# Designing a nanobody against a short chain dehydrogenase

Target, a short chain dehydrogenase from Saliniramus fredricksonii: MAEFAGRAGGIDAVFAKAGMGLSAPGTDAGDPEEWERMVRVNVLGVLWTVKAAMPHLKQRVGHLLLTGSAAGRRHIPGSVYGASKWFVHGYGGNLSEEMKLFGGRCTIIAPGMVDTPFFDEPKPDKLKPEDVARAALFALDSDPRCGVNEIFLMPTQ

Starting nanobody, numbered sequentially along the chain: QVQLQESGGGLVQAGGSLRLSCAASGRDFILIEMGWFRQAPGKEREFVAAVEWFLGTTYNADSVKGRFTISRDNAKNTVSLQMNSLKPEDTAVYYCAAYVLLRRSGEPKYYWGQGTQVTVSS

The two are predicted to dock like this:
């Protein structure tokens, strides 16, 4: 499982990994072994990552960023993956309340589809990676008294 | 400013493996993507593989799918490229690239490594 303690400008921020997708949608076509791996990565991996980071976050009065998804806010047919993101959104909300006890913050960044700038032509029906990065920057740069709990962003197309 | 420190590269026999690594360091930036490009003599620089930093999505060029695996270590702002089943056609200078958001200006910007030679002999 990937870690964090990110180097976002050298501040006390931790980014939890986005996780793993599934090769086939739907209950009928899904592979239970792939589901188990996905749950281990997307759910247990987030729990383990946050647990490991918590002493650092407490010491630094830090800011935890979690990777949500539009799939964790919308009901999408066949999206077993989406259920794991609903978990992340629920946990992140509870983490915001938990971390207030030491003045820390938790922000969920929940994008829709994101295009990569490295090898494809721009796609007007997708976000760009910099859109997600700017959302994260907004949360990180907010005054510590301001808890930016969730940023949901979608392509306008 | 952002600095990229590459390691790895070298000479290897066809069918062999190499692992490249690249670390991004500096202040006041947010990583957007990191990845690898390569340039063979007489050819244009071409995309090899990348990872989008926040979401963790990986992308591979068709020519290396199944053979190269990109991975990241978020704690160290490091990307690695595991290159297996190397072919003479993979011979090139491999460049690390980082696409970042500069925190003070909000401007996205590319940074490039100096490149490392990979030579695959028959």
């Amino acid at each position: 499982m990937a870690e964090f303690a990110g180097r976002a400008g050298g501040i006390d921020a931790v980014f939890a990994k986005a996780g793993m997708g599934l090769s086939a949608p739907g209950t009928d076509a899904g592979d239970p072994e792939e589901w188990e791996r996905m749950v281990r990565v997307n759910v247990l991996g987030v729990l383990w990552t946050v647990k490991a980071a918590m002493p650092h976050l407490k010491q630094r009065v830090g800011h935890l960023l979690l990777t949500g998804s539009a799939a964790g806010r919308r009901h999408i047919p066949g999206s077993v993956y989406g259920a794991s993101k609903w978990f992340v959104h629920g946990y992140g909300g509870n983490l915001s309340e938990e971390m207030k006890l030491f003045g820390g913050r938790c922000t969920i960044i929940a994008p829709g589809m994101v295009d990569t700038p490295f090898f494809d032509e721009p796609k007007p029906d997708k976000l760009k990676p910099e859109d997600v990065a700017r959302a994260a920057l907004f949360a990180l740069d907010s005054d510590p008294r301001c808890g930016v709990n969730e940023i949901f962003l979608m392509p306008t197309q | 400013q952002v600095q990229l420190q590459e390691s790895g590269g070298g000479l290897v026999q066809a069918g062999g493996s190499l692992r490249l690594s690249c670390a991004a360091s500096g202040r006041d930036f947010i990583l957007i993507e990191m990845g690898w490009f390569r340039q063979a003599p007489g050819k244009e620089r071409e995309f090899v593989a990348a990872v989008e930093w926040f979401l963790g999505t990986t992308y591979n060029a068709d020519s290396v799918k199944g053979r190269f695996t990109i991975s990241r270590d978020n704690a160290k702002n490091t990307v690695s490229l595991q290159m297996n089943s190397l072919k003479p056609e993979d011979t090139a200078v491999y460049y690390c690239a980082a696409y970042v958001l500069l925190r003070r200006s909000g401007e996205p910007k590319y940074y490039w490594g100096q490149g490392t030679q990979v030579t695959v002999s028959s």

All structures and binding effects here are computational predictions, with no experimental measurements behind them.

## The three CDR loops

Problem: Binder M34 in CDR1 grazes target F118, and G106 in CDR3 hydrogen-bonds through its backbone to target R134. What does M34I/G106S do?

Solution: The pair is predicted to be harmless, with no real gain, so the starting design stays. I34 makes no lasting contact, and a few contacts elsewhere lapse. S106 keeps the hydrogen bond, which needs no particular side chain.

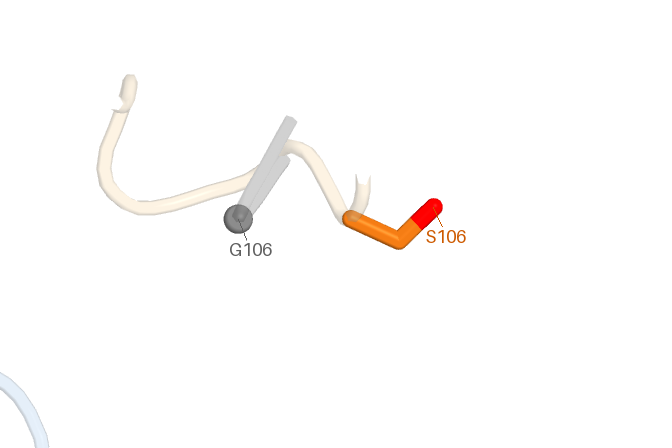
G106S, with no target residue near enough to draw; close-ups show old side chains in gray, new ones in orange and target residues in blue. Dashes in these pictures mark polar contacts in a single prediction; the description keeps to bonds found in a majority of the models.

Problem: Binder E33 hydrogen-bonds to target T116 and lies against P117, F118 and P129. Binder L55 in CDR2 contacts target A18, P111 and V114. How does E33H/L55D fare?

Solution: It is a better predicted binder and becomes the best design so far. H33 touches only target F118, and D55 makes little contact. The binder shifts, bringing its F54 onto target P111 and its Y59 onto F118. Histidine may suit an aromatic neighbor better than glutamate does, but neither substitution can be credited alone.

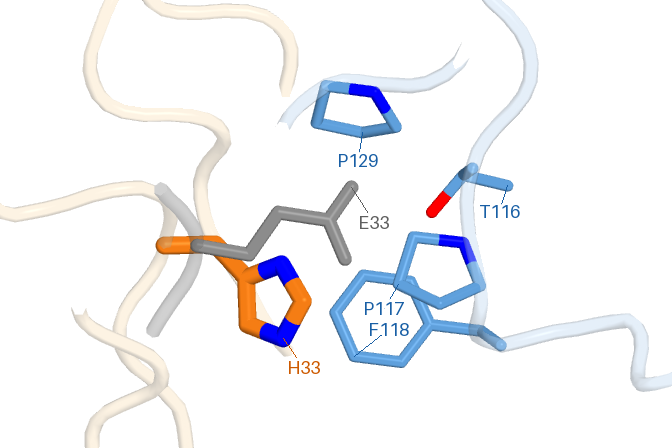
E33H with target T116, P117, F118 and P129.

Problem: Binder D28 has no stable contact, and P108 in CDR3 only brushes target R134. What follows from adding D28G/P108I?

Solution: The substitutions are expected to help, and this becomes the best design so far, carrying all four changes forward. G28 just reaches target A8, while I108 rests on target E130 and R134, plausibly using the nonpolar stems of their side chains. Binder I30 also gains target L140, and D55 gains a backbone hydrogen bond with target A18.

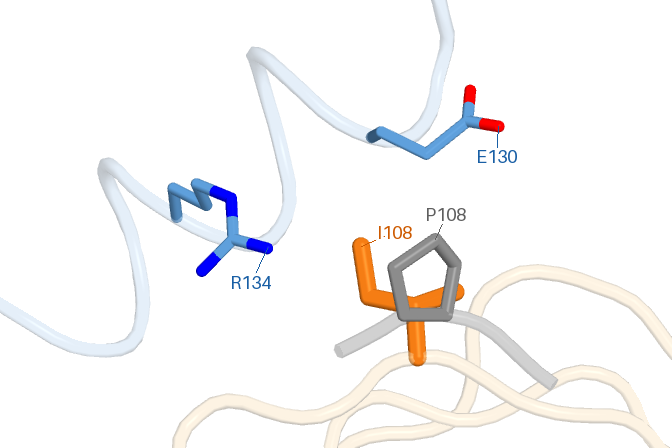
P108I with target E130 and R134.

## CDR3 and the target helix

Problem: Binder R27 skims target R7. Binder R103 lies against target A8, L137 and L140, hydrogen-bonds to the L140 backbone and forms a salt bridge with D141. Does R27W/R103I help or hurt?

Solution: It is expected to hurt. W27 finds no steady partner, and I103 keeps only target L137. Isoleucine can supply nonpolar contact but neither of arginine's polar bonds, a likely source of the loss.

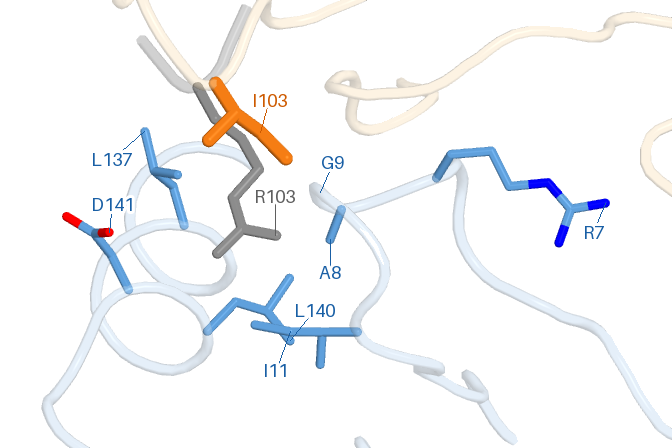
R103I amid target A8, L137, L140 and D141.

Problem: R103Q/I108T changes both the arginine paired with target D141 and the isoleucine on target E130 and R134. What happens?

Solution: This is a much poorer predicted binder. Q103 touches only target L137, and T108 hardly reaches its neighbors. Binder I30 and D55 lose their recent gains too. Glutamine probably lacks the reach and charge for D141, while threonine offers less nonpolar surface than isoleucine.

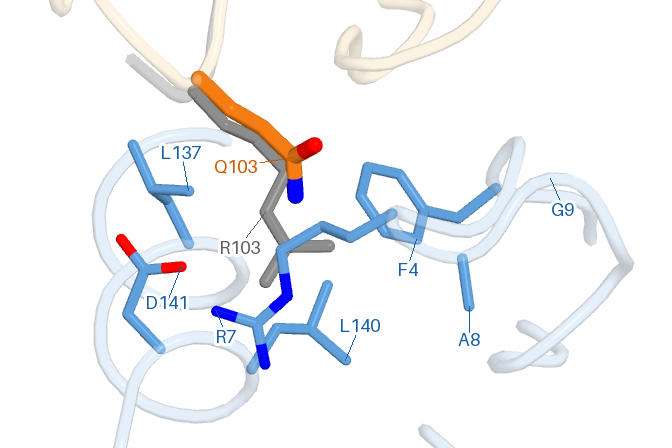
R103Q amid target A8, L137, L140 and D141.

Problem: Binder L101 sits on target A133, R134 and L137, along the same helix that I108 meets at E130 and R134. What is the effect of L101W/I108H?

Solution: The pair is predicted to be very harmful. The binder cannot be placed with confidence, so there are no new contacts to interpret. Rigid rings may fit this helix face less well than branched aliphatic side chains.

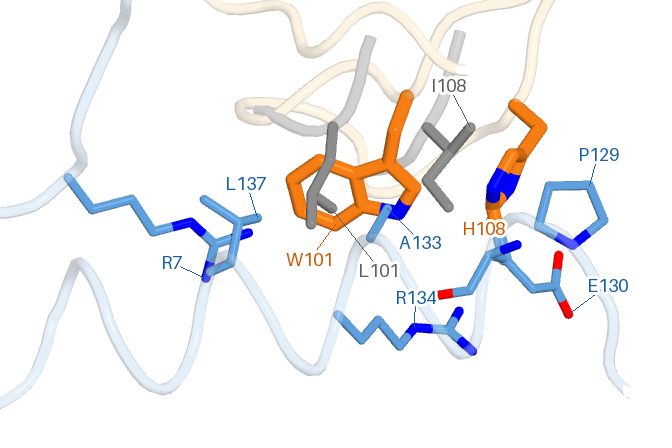
L101W and I108H near target E130, A133, R134 and L137.

Problem: Binder H33 rests on target F118, and Y99 touches and hydrogen-bonds to target E130. How does H33N/Y99K compare with the best design so far?

Solution: It is a poorer predicted binder. K99 forms a salt bridge with E130, but N33 scarcely meets F118. Binder F47 also loses target F119, and I108 loses target R134. An exposed salt bridge may not repay the lost packing.

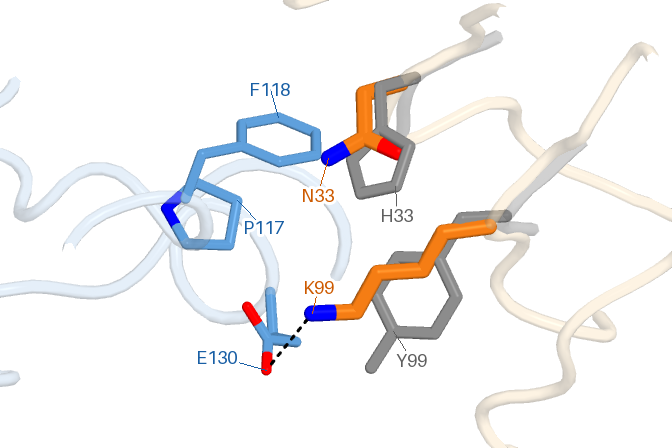
Y99K and H33N with target P117, F118 and E130.

Problem: Binder G28 lightly touches target A8, and L101 contacts target A133, R134 and L137. What comes of G28P/L101F?

Solution: Expect it to hurt badly. No reliable binding arrangement emerges. Phenylalanine may crowd the helix, as tryptophan may have, though proline could also distort CDR1.

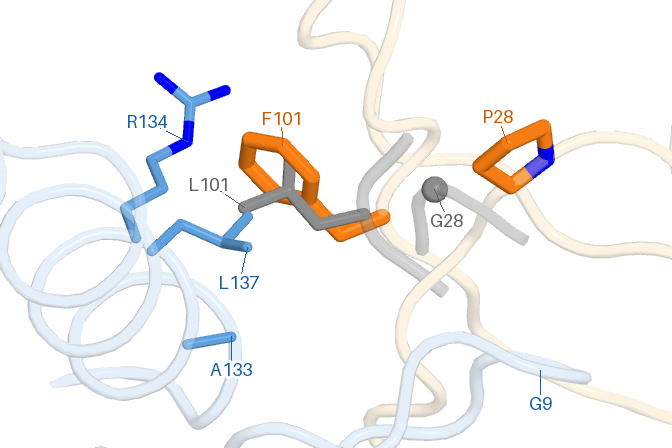
L101F and G28P with target G9, A133, R134 and L137.

Problem: Binder F29 brushes target R7 and A8, close to where R103 bonds with target L140 and D141. Where does F29S/R103T leave the design?

Solution: The change is predicted to be harmful. S29 has no lasting contact, T103 retains only target L137, and binder F47 and F54 lose target F119 and F15, respectively. Again, the missing arginine bonds are a plausible cause.

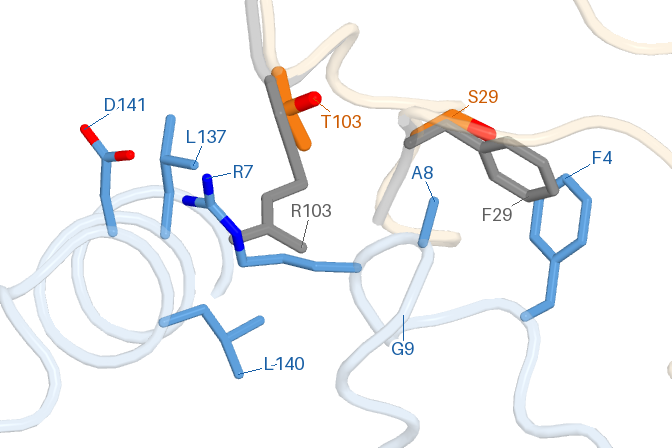
R103T and F29S near target R7, A8, L137, L140 and D141.

## Around CDR2 and the helix face

Problem: Binder I30 lies on target A136, L137 and L140. Binder F54 nestles among target F15, T67, I109, P111 and V132, with a backbone hydrogen bond to T67. What does I30E/F54I do?

Solution: It gives a far poorer predicted binder, whose position on the target is uncertain. Glutamate would put a charge on a hydrophobic patch, and isoleucine would fill less of the pocket around position 54. Either could be responsible.

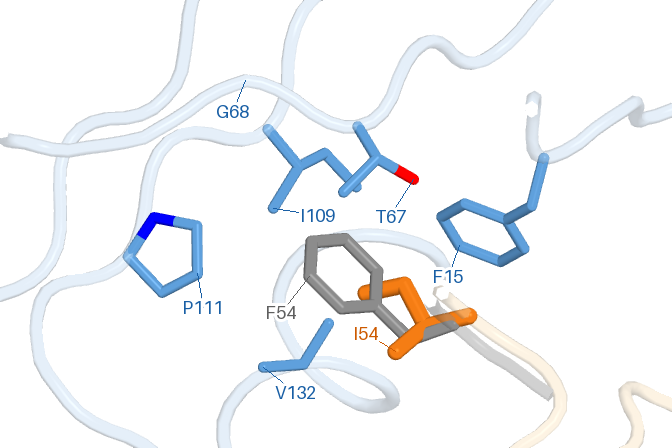
F54I, laid onto the earlier design's pose, among target F15, T67, G68, I109, P111 and V132.

Problem: Binder Y99 hydrogen-bonds to target E130, while I108 covers E130 and R134. How does Y99F/I108K fare?

Solution: These substitutions are expected to hurt greatly. Without the hydroxyl, F99 has no steady contact. K108 makes a salt bridge with target E130 but gives up R134, whose positive charge may repel it. For a second time, a design that pairs lysine with E130 falls short.

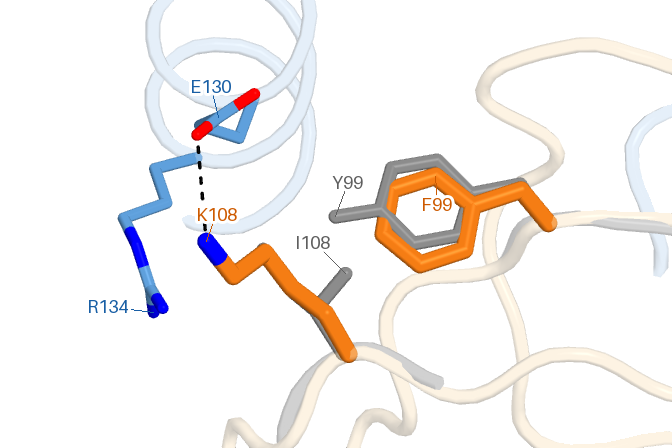
I108K and Y99F with target E130 and R134.

Problem: Binder E52 leans on target P129, and Y110 grazes target F118. What is the effect of E52D/Y110Q?

Solution: The prediction is strongly harmful. Neither new residue holds a contact, and binder I30, F54 and D55 each lose an interaction. Aspartate may be too short to reach P129, although such small local losses do not fully explain so large a decline.

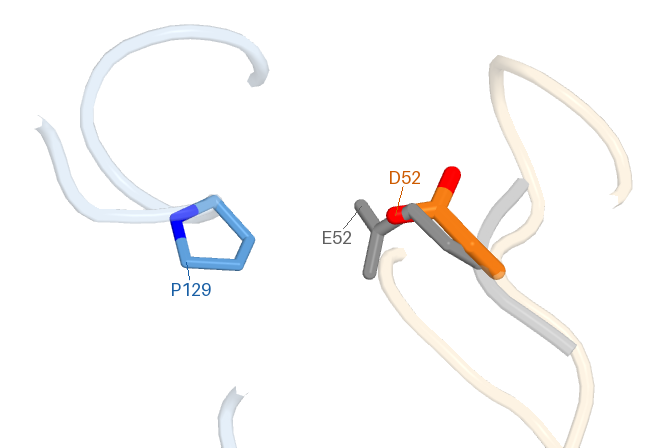
E52D beside target P129.

Problem: Binder W53 just touches target F15, and R103 spans target A8, L137, L140 and D141. Does W53E/R103Y help or hurt?

Solution: It is expected to hurt severely. E53 forms a salt bridge with target K17, and Y103 lies on target A5, G6, L137 and L140. However, the binder shifts, the D141 salt bridge disappears and binder D55 leaves target A18. The new contacts apparently cannot replace the old ones.

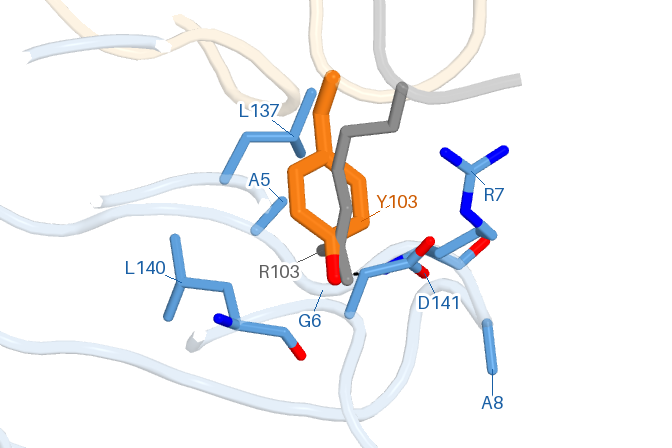
R103Y near target A5, G6, L137, L140 and D141.

Problem: W53L/L101F alters the light contact with target F15 and the leucine on target A133, R134 and L137. What results?

Solution: This design is a much poorer predicted binder, with no trustworthy placement. Every design with an aromatic residue at binder position 101 ends this way. That suggests a size or shape limit, though each also carries a second substitution.

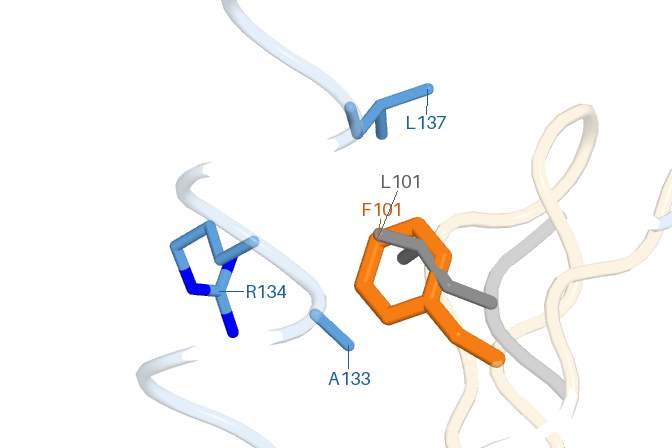
L101F with target A133, R134 and L137.

Problem: Binder I30 contacts target A136, L137 and L140, and D55 lies against target A18, joined backbone to backbone by a hydrogen bond. What about I30M/D55Q?

Solution: The pair is predicted to be harmful. Q55 keeps the backbone bond and adds target T67, but M30 loses target A136, and binder F47 loses target F119. Branched isoleucine may fit the helix more snugly than flexible methionine.

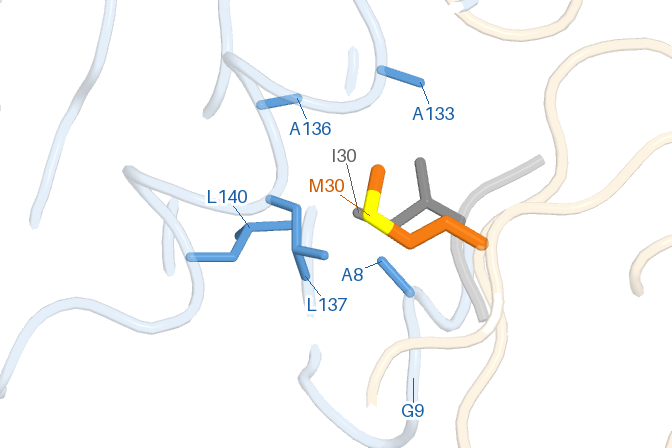
I30M near target A133, A136, L137 and L140.

## What this target wants

The best design overall carries D28G/E33H/L55D/P108I. It is a far better predicted binder than the starting nanobody, and its interface is modelled with moderate confidence.

Its sequence: QVQLQESGGGLVQAGGSLRLSCAASGRGFILIHMGWFRQAPGKEREFVAAVEWFDGTTYNADSVKGRFTISRDNAKNTVSLQMNSLKPEDTAVYYCAAYVLLRRSGEIKYYWGQGTQVTVSS

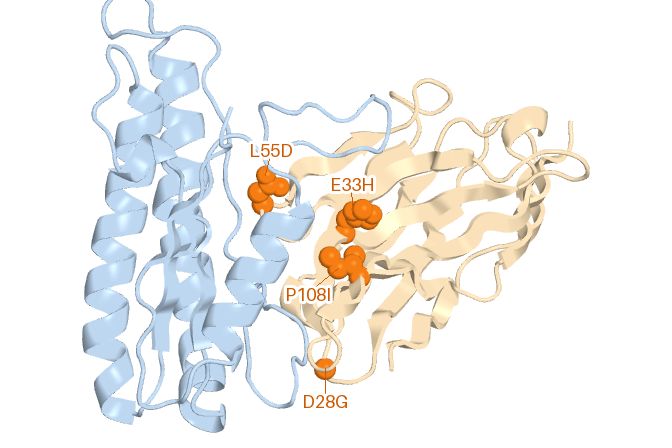
The final complex, with the target pale blue, the binder pale orange and side chains that differ from the start as orange spheres.

Substitutions came in pairs, so preferences at single positions are inferences. Along the target helix from P129 to D141, the predictions favor branched aliphatic side chains, as in binder I30, I32, L101 and I108. They also favor binder R103, which reaches target D141 and the L140 backbone, and Y99, whose hydroxyl meets target E130.

Away from the helix, they favor a large aromatic at binder 54 for the pocket lined by target F15, I109, P111 and V132. Binder H33, F47 and Y59 set their rings around target F118, E52 reaches target P129, and D55 holds target A18 through its backbone. Glycine serves at binder 28, and serine appears tolerated at 106.

The predictions argue against aromatics at binder 101, a charge at 30, polar residues at 108, smaller side chains at 52 or 54, and uncharged replacements for R103. No design that traded existing contacts for a new salt bridge improves predicted binding.